# Designing a nanobody against Cas2

Target, the CRISPR-associated endoribonuclease Cas2 from Eubacteriales: MRVIVFFDLPVLTESNRREYRTFRKFLIKSGFMMVQESVYCKLAQNSSVADIVVDNIKKNKPPEGLVQVLRVTEKQYNKMDFIVGEIIYVQ

Starting nanobody (VHH): QVQLVESGGGLVQAGGSLRLSCAASGFTISDYDTWWYRQAPGKEREWVAAISSDGGETWYADSVKGRFTISRDNAKNTVYLQMNSLKPEDTAVYYCNVDVEYSPGKFRQYWGQGTQVTVSA

Predicted complex (target, then binder):
Amino acid sequence: MRVIVFFDLPVLTESNRREYRTFRKFLIKSGFMMVQESVYCKLAQNSSVADIVVDNIKKNKPPEGLVQVLRVTEKQYNKMDFIVGEIIYVQ
Amino acid sequence: QVQLVESGGGLVQAGGSLRLSCAASGFTISDYDTWWYRQAPGKEREWVAAISSDGGETWYADSVKGRFTISRDNAKNTVYLQMNSLKPEDTAVYYCNVDVEYSPGKFRQYWGQGTQVTVSA
Repeated sequence: MRVIVFFDLPVLTESNRREYRTFRKFLIKSGFMMVQESVYCKLAQNSSVADIVVDNIKKNKPPEGLVQVLRVTEKQYNKMDFIVGEIIYVQ
Repeated sequence: QVQLVESGGGLVQAGGSLRLSCAASGFTISDYDTWWYRQAPGKEREWVAAISSDGGETWYADSVKGRFTISRDNAKNTVYLQMNSLKPEDTAVYYCNVDVEYSPGKFRQYWGQGTQVTVSA
């Protein structure tokens, strides 16, 4: 099971940018990988683990903006089409 | 051209030590947060250690805390991962990653090719 986080947070003020970096770093330290800009994904072994992951996000929510969480099965995730581009590791 | 090159991997017995290096070229590594990740066969890539751009803060995953130490040598443009008390479960390809905020709220992650660490029982 995959937990996918989508967010759109304000960045106009220094406080906005600080809260953006705080939330993003929380996701990375929680084991999320960046799959594209403002889209982060974590593997959860089962639905119970996914519930814990989502609860932890709720406890660390940023003060404003939009944060969405979607759960998908591994089968659904592995069916993702890459219409243009692919995940590239810059060396 | 931005490039990260990991080195220092190898085969080591359990309880042994290795020191990994991440040498940067084309940019100044101390301008950015640097992360070490690892990926074992059949597993997802996971972070293990990080050092902040100013060097004042370091972070460790619970699985390596107390055993691994991240450091940076700015004169050599290089970040290190000292791995002590190695266990078979530490066996993985180790990647360094530089996390660049190129515009407010816009991030790009640069990855090296990785270095293999194998810990035998």

The site centred on a basic helical face of Cas2 bearing R17, Y20, R21, R24, K25, I28 and K29, alongside strand residues M33 and M34 and loop residues V11 and E37. The nanobody met it with all three CDRs and part of its framework. Residues are numbered sequentially along each chain, not by an antibody scheme. All structures and binding effects described here were computed rather than measured.

## CDR3 against the helical face

Round 1 made the substitution G105L in the starting design, whose glycine hydrogen-bonded through the backbone to target Y20. It was predicted to strengthen binding and became the baseline, the best design so far and the parent of subsequent variants. Leucine packed against target V11, R17, Y20 and R21. Covering this patch probably outweighed the loss of the hydrogen bond and of contacts from binder P104 to V11 and R17, and from binder R45 to target M33.

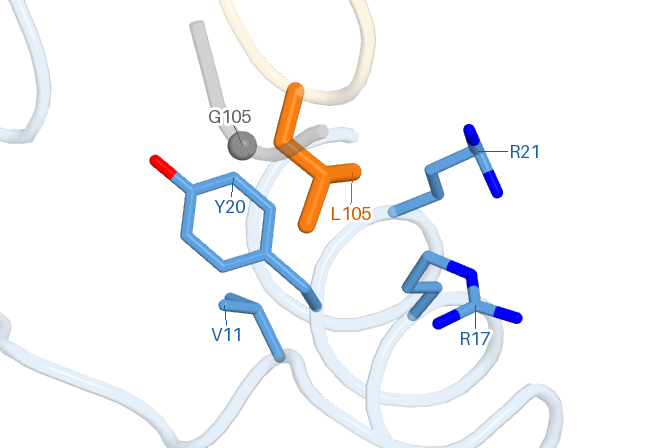
G105L, with the old side chain in gray, the new one in orange, and target V11, R17, Y20 and R21 in blue. Each close-up shows one of several predicted models, with close polar atoms joined by dashes; the text goes by what most predictions agree on, which may be fewer bonds.

Round 2 tried F107S, replacing a ring that lay against target Y20, R24 and M34 while its backbone hydrogen-bonded to E37. The modelled interaction got far weaker. No reliable pose emerged, plausibly because serine was too small and polar to fill the ring's place.

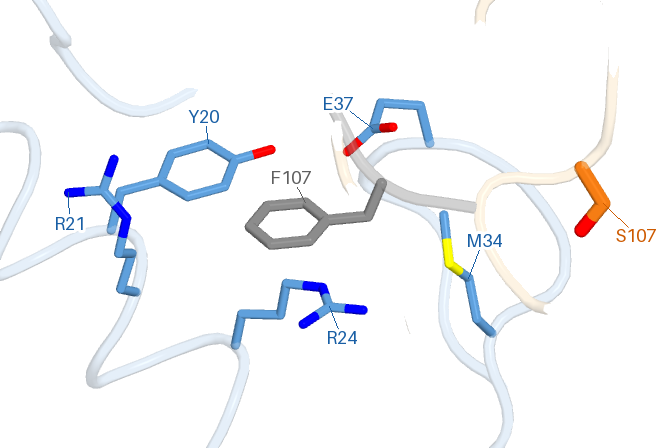
F107S laid onto the baseline pose, near target Y20, R24, M34 and E37.

In round 3, F107W put a larger ring at the same spot. It was predicted to be tolerated, with no clear change in binding, so the baseline kept phenylalanine. Tryptophan preserved the ring's contacts and also reached target R21, suggesting that there was room for more bulk but little to gain from it.

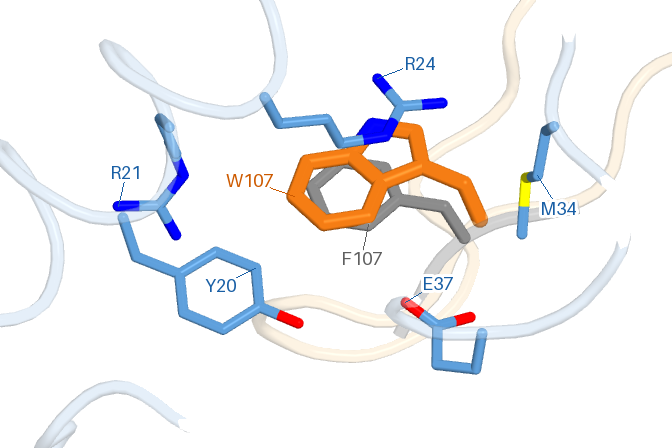
F107W with target Y20, R21, R24, M34 and E37.

Round 4 combined L105V, K106N and F107E. The leucine and phenylalanine had both rested on target Y20 and its neighbours, while the lysine only grazed E37. The combination was expected to hurt badly, and the nanobody could no longer be placed with confidence. Lost nonpolar packing was a likely cause, though no single substitution could be blamed.

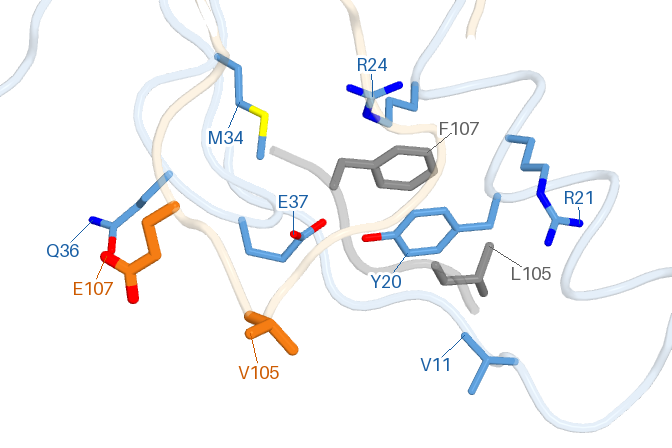
F107E and L105V laid onto the baseline pose, near target V11, Y20, R24 and M34.

Round 5 introduced L105D where leucine had covered target V11, R17, Y20 and R21. This was predicted to weaken binding. Aspartate still touched V11 and Y20 and restored the backbone hydrogen bond to Y20, but it lost both arginines, and binder W35 lost contact with target K25. No new salt bridge formed, which suggests that the arginines offered this position a packing surface more than a charge partner.

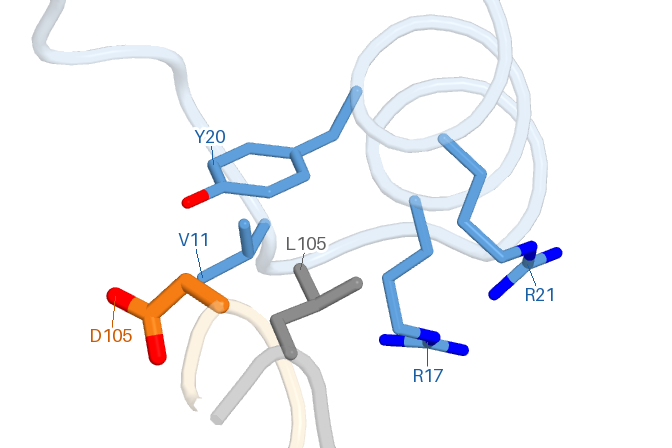
L105D with target V11, R17, Y20 and R21.

## CDR1 and CDR3 along the helix

Round 6 tested W35E in CDR1, where tryptophan leaned on target K25 and I28. The substitution was predicted to be very damaging and left no dependable pose. Glutamate could in principle pair with lysine, but it probably could not replace a broad ring lying over isoleucine and the lysine's hydrocarbon stem.

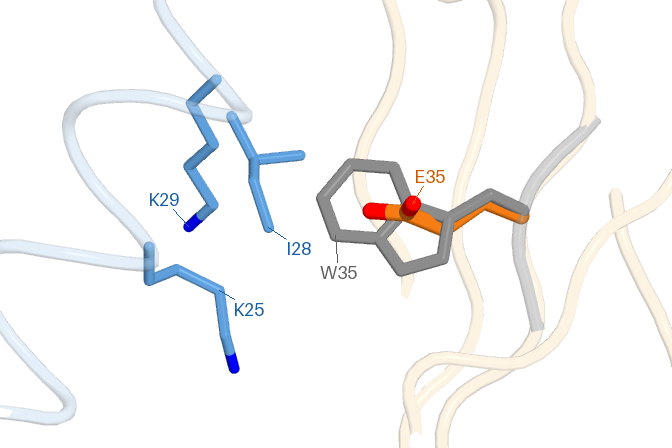
W35E laid onto the baseline pose, near target K25, I28 and K29.

E101L, in round 7, replaced the CDR3 glutamate that formed a salt bridge with target R21. Predicted binding weakened sharply, and the arrangement of the complex became uncertain. Leucine had suited position 105, but here the negative charge appeared to be what mattered.

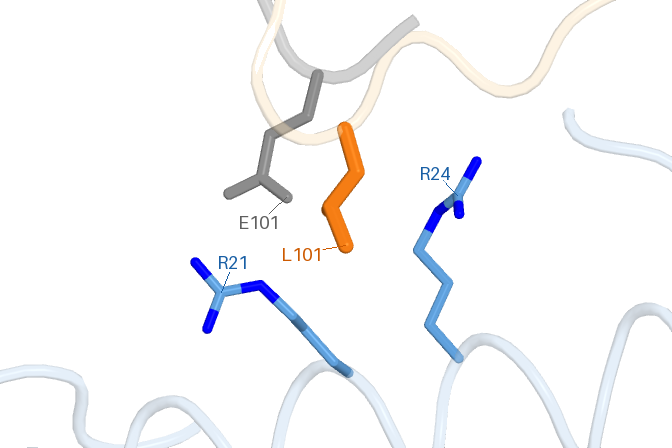
E101L laid onto the baseline pose, near target R21 and R24.

Round 8 brought together W35Y, E101Q and F107H, changing the ring on target K25 and I28, the acid paired with R21, and the ring on Y20, R24 and M34. Together they made the modelled interaction much weaker, with no trustworthy pose. Each kept some resemblance to the original, but smaller, more polar rings or the missing charge may have cost too much. Their effects could not be separated.

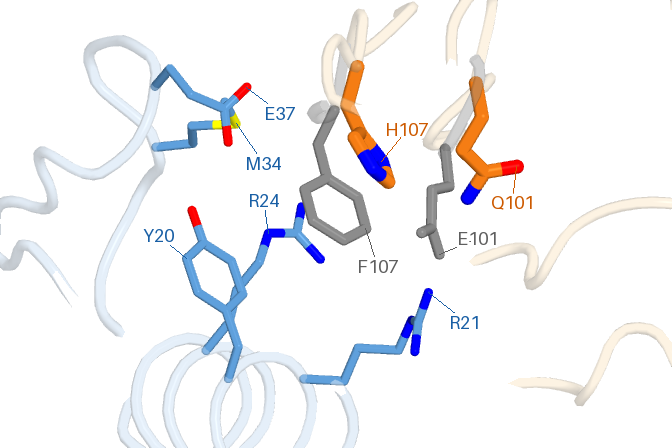
F107H and E101Q laid onto the baseline pose, near target Y20, R21, R24 and M34.

In round 9, F107Q exchanged the ring beside target Y20, R24 and M34 for a flexible amide. It was expected to hurt severely, and its contacts could not be assigned. Glutamine reaches further than serine, so length alone seemed no substitute for a flat, nonpolar surface.

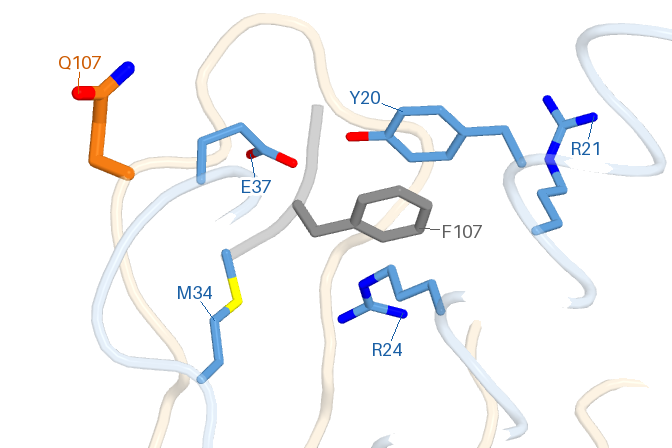
F107Q laid onto the baseline pose, near target Y20, R24, M34 and E37.

Round 10 made L105E, again replacing the leucine that spanned target V11, R17, Y20 and R21. The modelled interaction got weaker. Like aspartate, glutamate kept V11 and Y20 and made the backbone hydrogen bond to Y20, while the arginine contacts and that of binder W35 with target K25 disappeared. The longer acid found no salt bridge either, supporting a preference for nonpolar packing here.

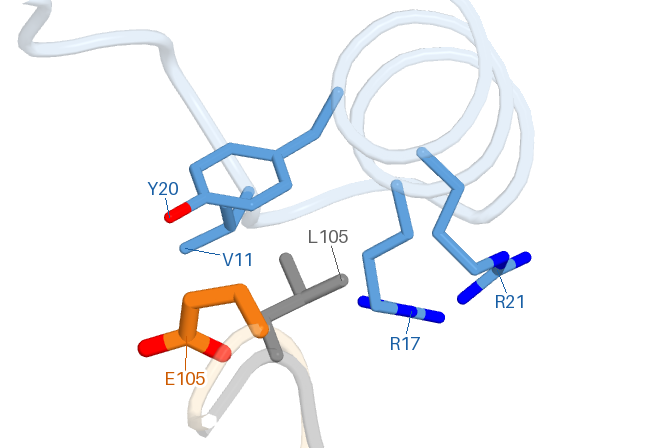
L105E with target V11, R17, Y20 and R21.

## CDR3 around target R21, R24 and M34

Round 11 tried D99Q at the aspartate that formed a salt bridge with target R24. A large loss of binding was predicted, and no pose was convincing. A neutral amide can hydrogen-bond to arginine, but the lost charge, the added length or both probably disrupted the pairing.

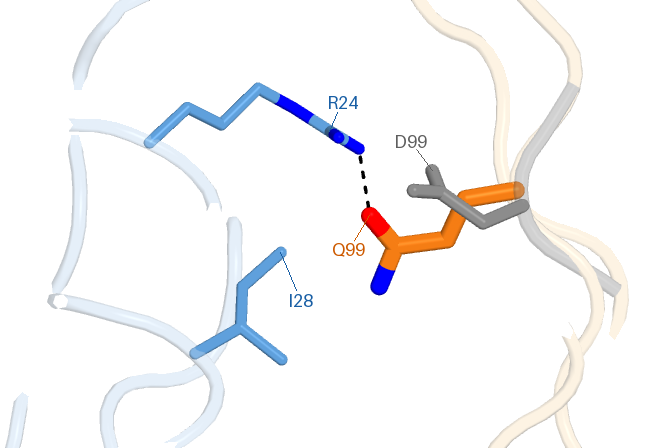
D99Q with target R24 and I28.

With E101W, round 12 placed a bulky ring where glutamate had paired with target R21. This was predicted to be highly damaging, leaving the binding geometry unresolved. Although tryptophan can stack against arginine, the result matched E101L and again pointed to a need for the salt bridge.

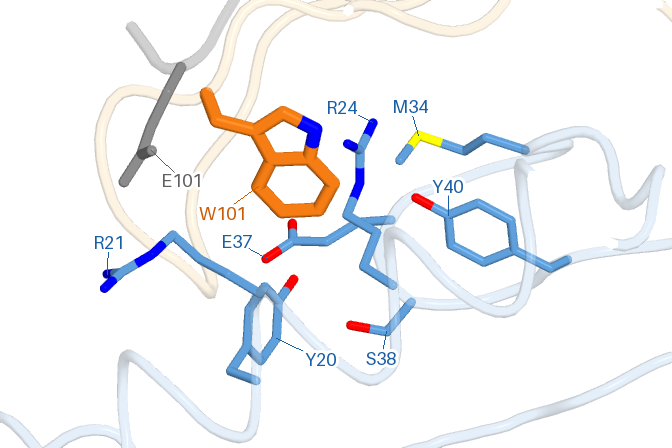
E101W with nearby target residues, including Y20, R21, R24 and M34.

Round 13 tested Q109D, shortening and charging a side chain that rested on target M34. It was predicted to weaken binding greatly and gave no reliable complex. Aspartate may have been too short to keep the contact, or its charge too costly to bury beside methionine.

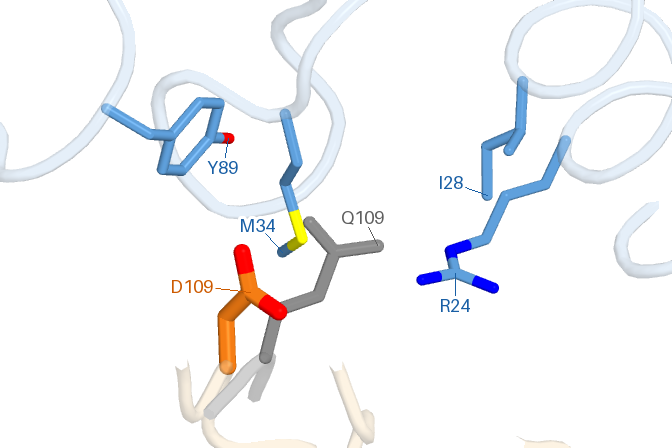
Q109D laid onto the baseline pose, near target R24, I28, M34 and Y89.

In round 14, D99E lengthened the acid paired with target R24 by one methylene group. The modelled interaction became far weaker, and the pose was uncertain. Since the charge was unchanged, this result and D99Q together suggested that the position depended on aspartate's short reach.

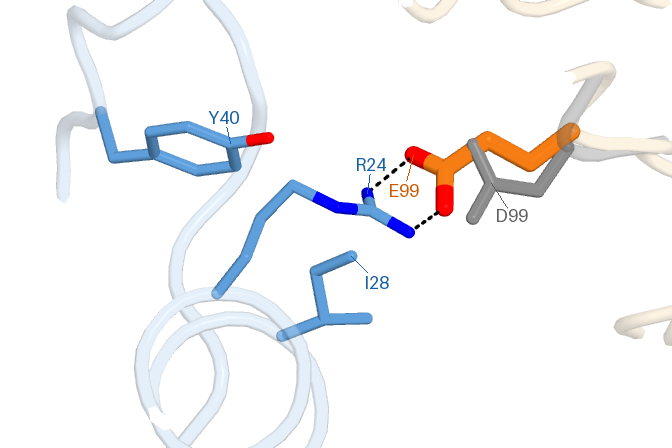
D99E with target R24, I28 and Y40.

Round 15 made F107M, putting a flexible hydrophobic chain in place of the ring on target Y20, R24 and M34. The substitution was predicted to be severely damaging, with no well-defined interface. Hydrophobicity alone was apparently insufficient, since only tryptophan, another large aromatic, had matched phenylalanine.

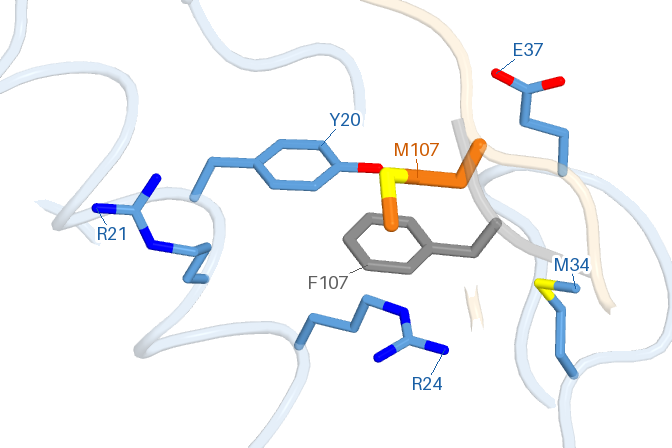
F107M with target Y20, R21, R24, M34 and E37.

## CDR2 and CDR3 outside the contact surface

Round 16 added S52P in CDR2, and S103E and R108I in CDR3, to a baseline that still carried only G105L. None of the old residues touched the target consistently. The combination was predicted to be advantageous and became the new baseline. The new residues made no steady contact either, so contacts did not explain the gain. Proline might have stiffened CDR2, or a more negative CDR3 might have suited the basic site, but no substitution was tested alone.

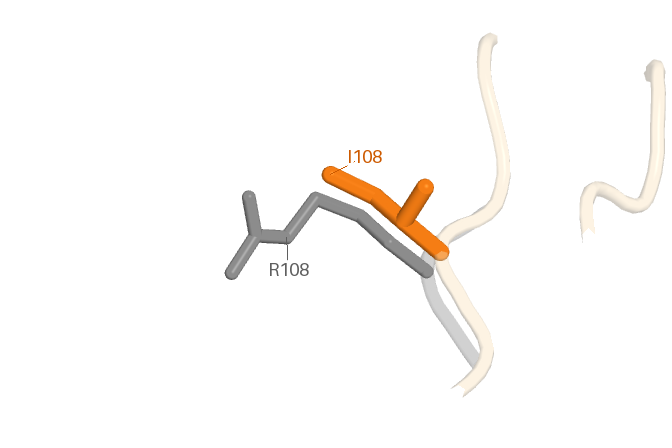
R108I, with no target residue close enough to be drawn.

## The whole interface

The best design overall carried S52P, S103E, G105L and R108I. It was predicted to bind far better than the starting nanobody, with a confidently modelled interface.

Final sequence: QVQLVESGGGLVQAGGSLRLSCAASGFTISDYDTWWYRQAPGKEREWVAAIPSDGGETWYADSVKGRFTISRDNAKNTVYLQMNSLKPEDTAVYYCNVDVEYEPLKFIQYWGQGTQVTVSA

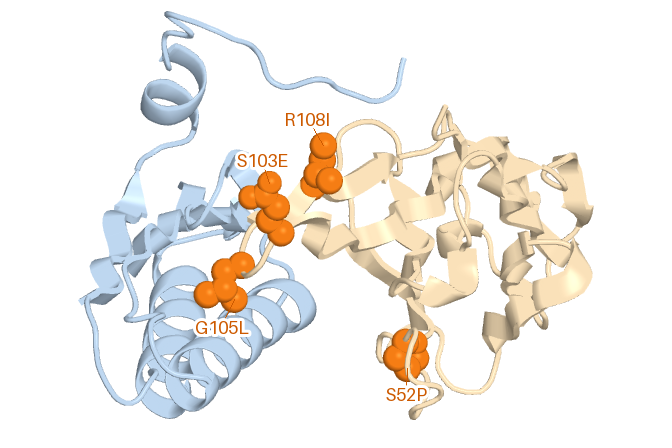
The final complex, with Cas2 in pale blue, the nanobody in pale orange, and side chains that differ from the start as orange spheres.

The predictions favored a binder that met the basic helix with both well-placed acids and broad nonpolar side chains. In CDR3, that meant aspartate at 99 for target R24, glutamate at 101 for R21, leucine at 105 across V11, R17, Y20 and R21, and phenylalanine or tryptophan at 107 against Y20, R24 and M34. They also favored keeping binder W35 on target K25 and I28, and binder Q109 on target M34, and adding P52, E103 and I108 as a set.

The remaining contacts came from positions that were never varied. Binder D33 and E44 formed salt bridges with target K25 and R2 respectively, binder W47 and W59 lay against target K29, and binder Y37 and W111 covered target M33.

The predictions argued against neutralizing the acids at 99 and 101, lengthening the one at 99, or giving up the large ring at 107. They also disfavored acids at binder positions 35, 105 and 109: even on this positively charged site, trading a packing side chain for a negative charge was expected to hurt.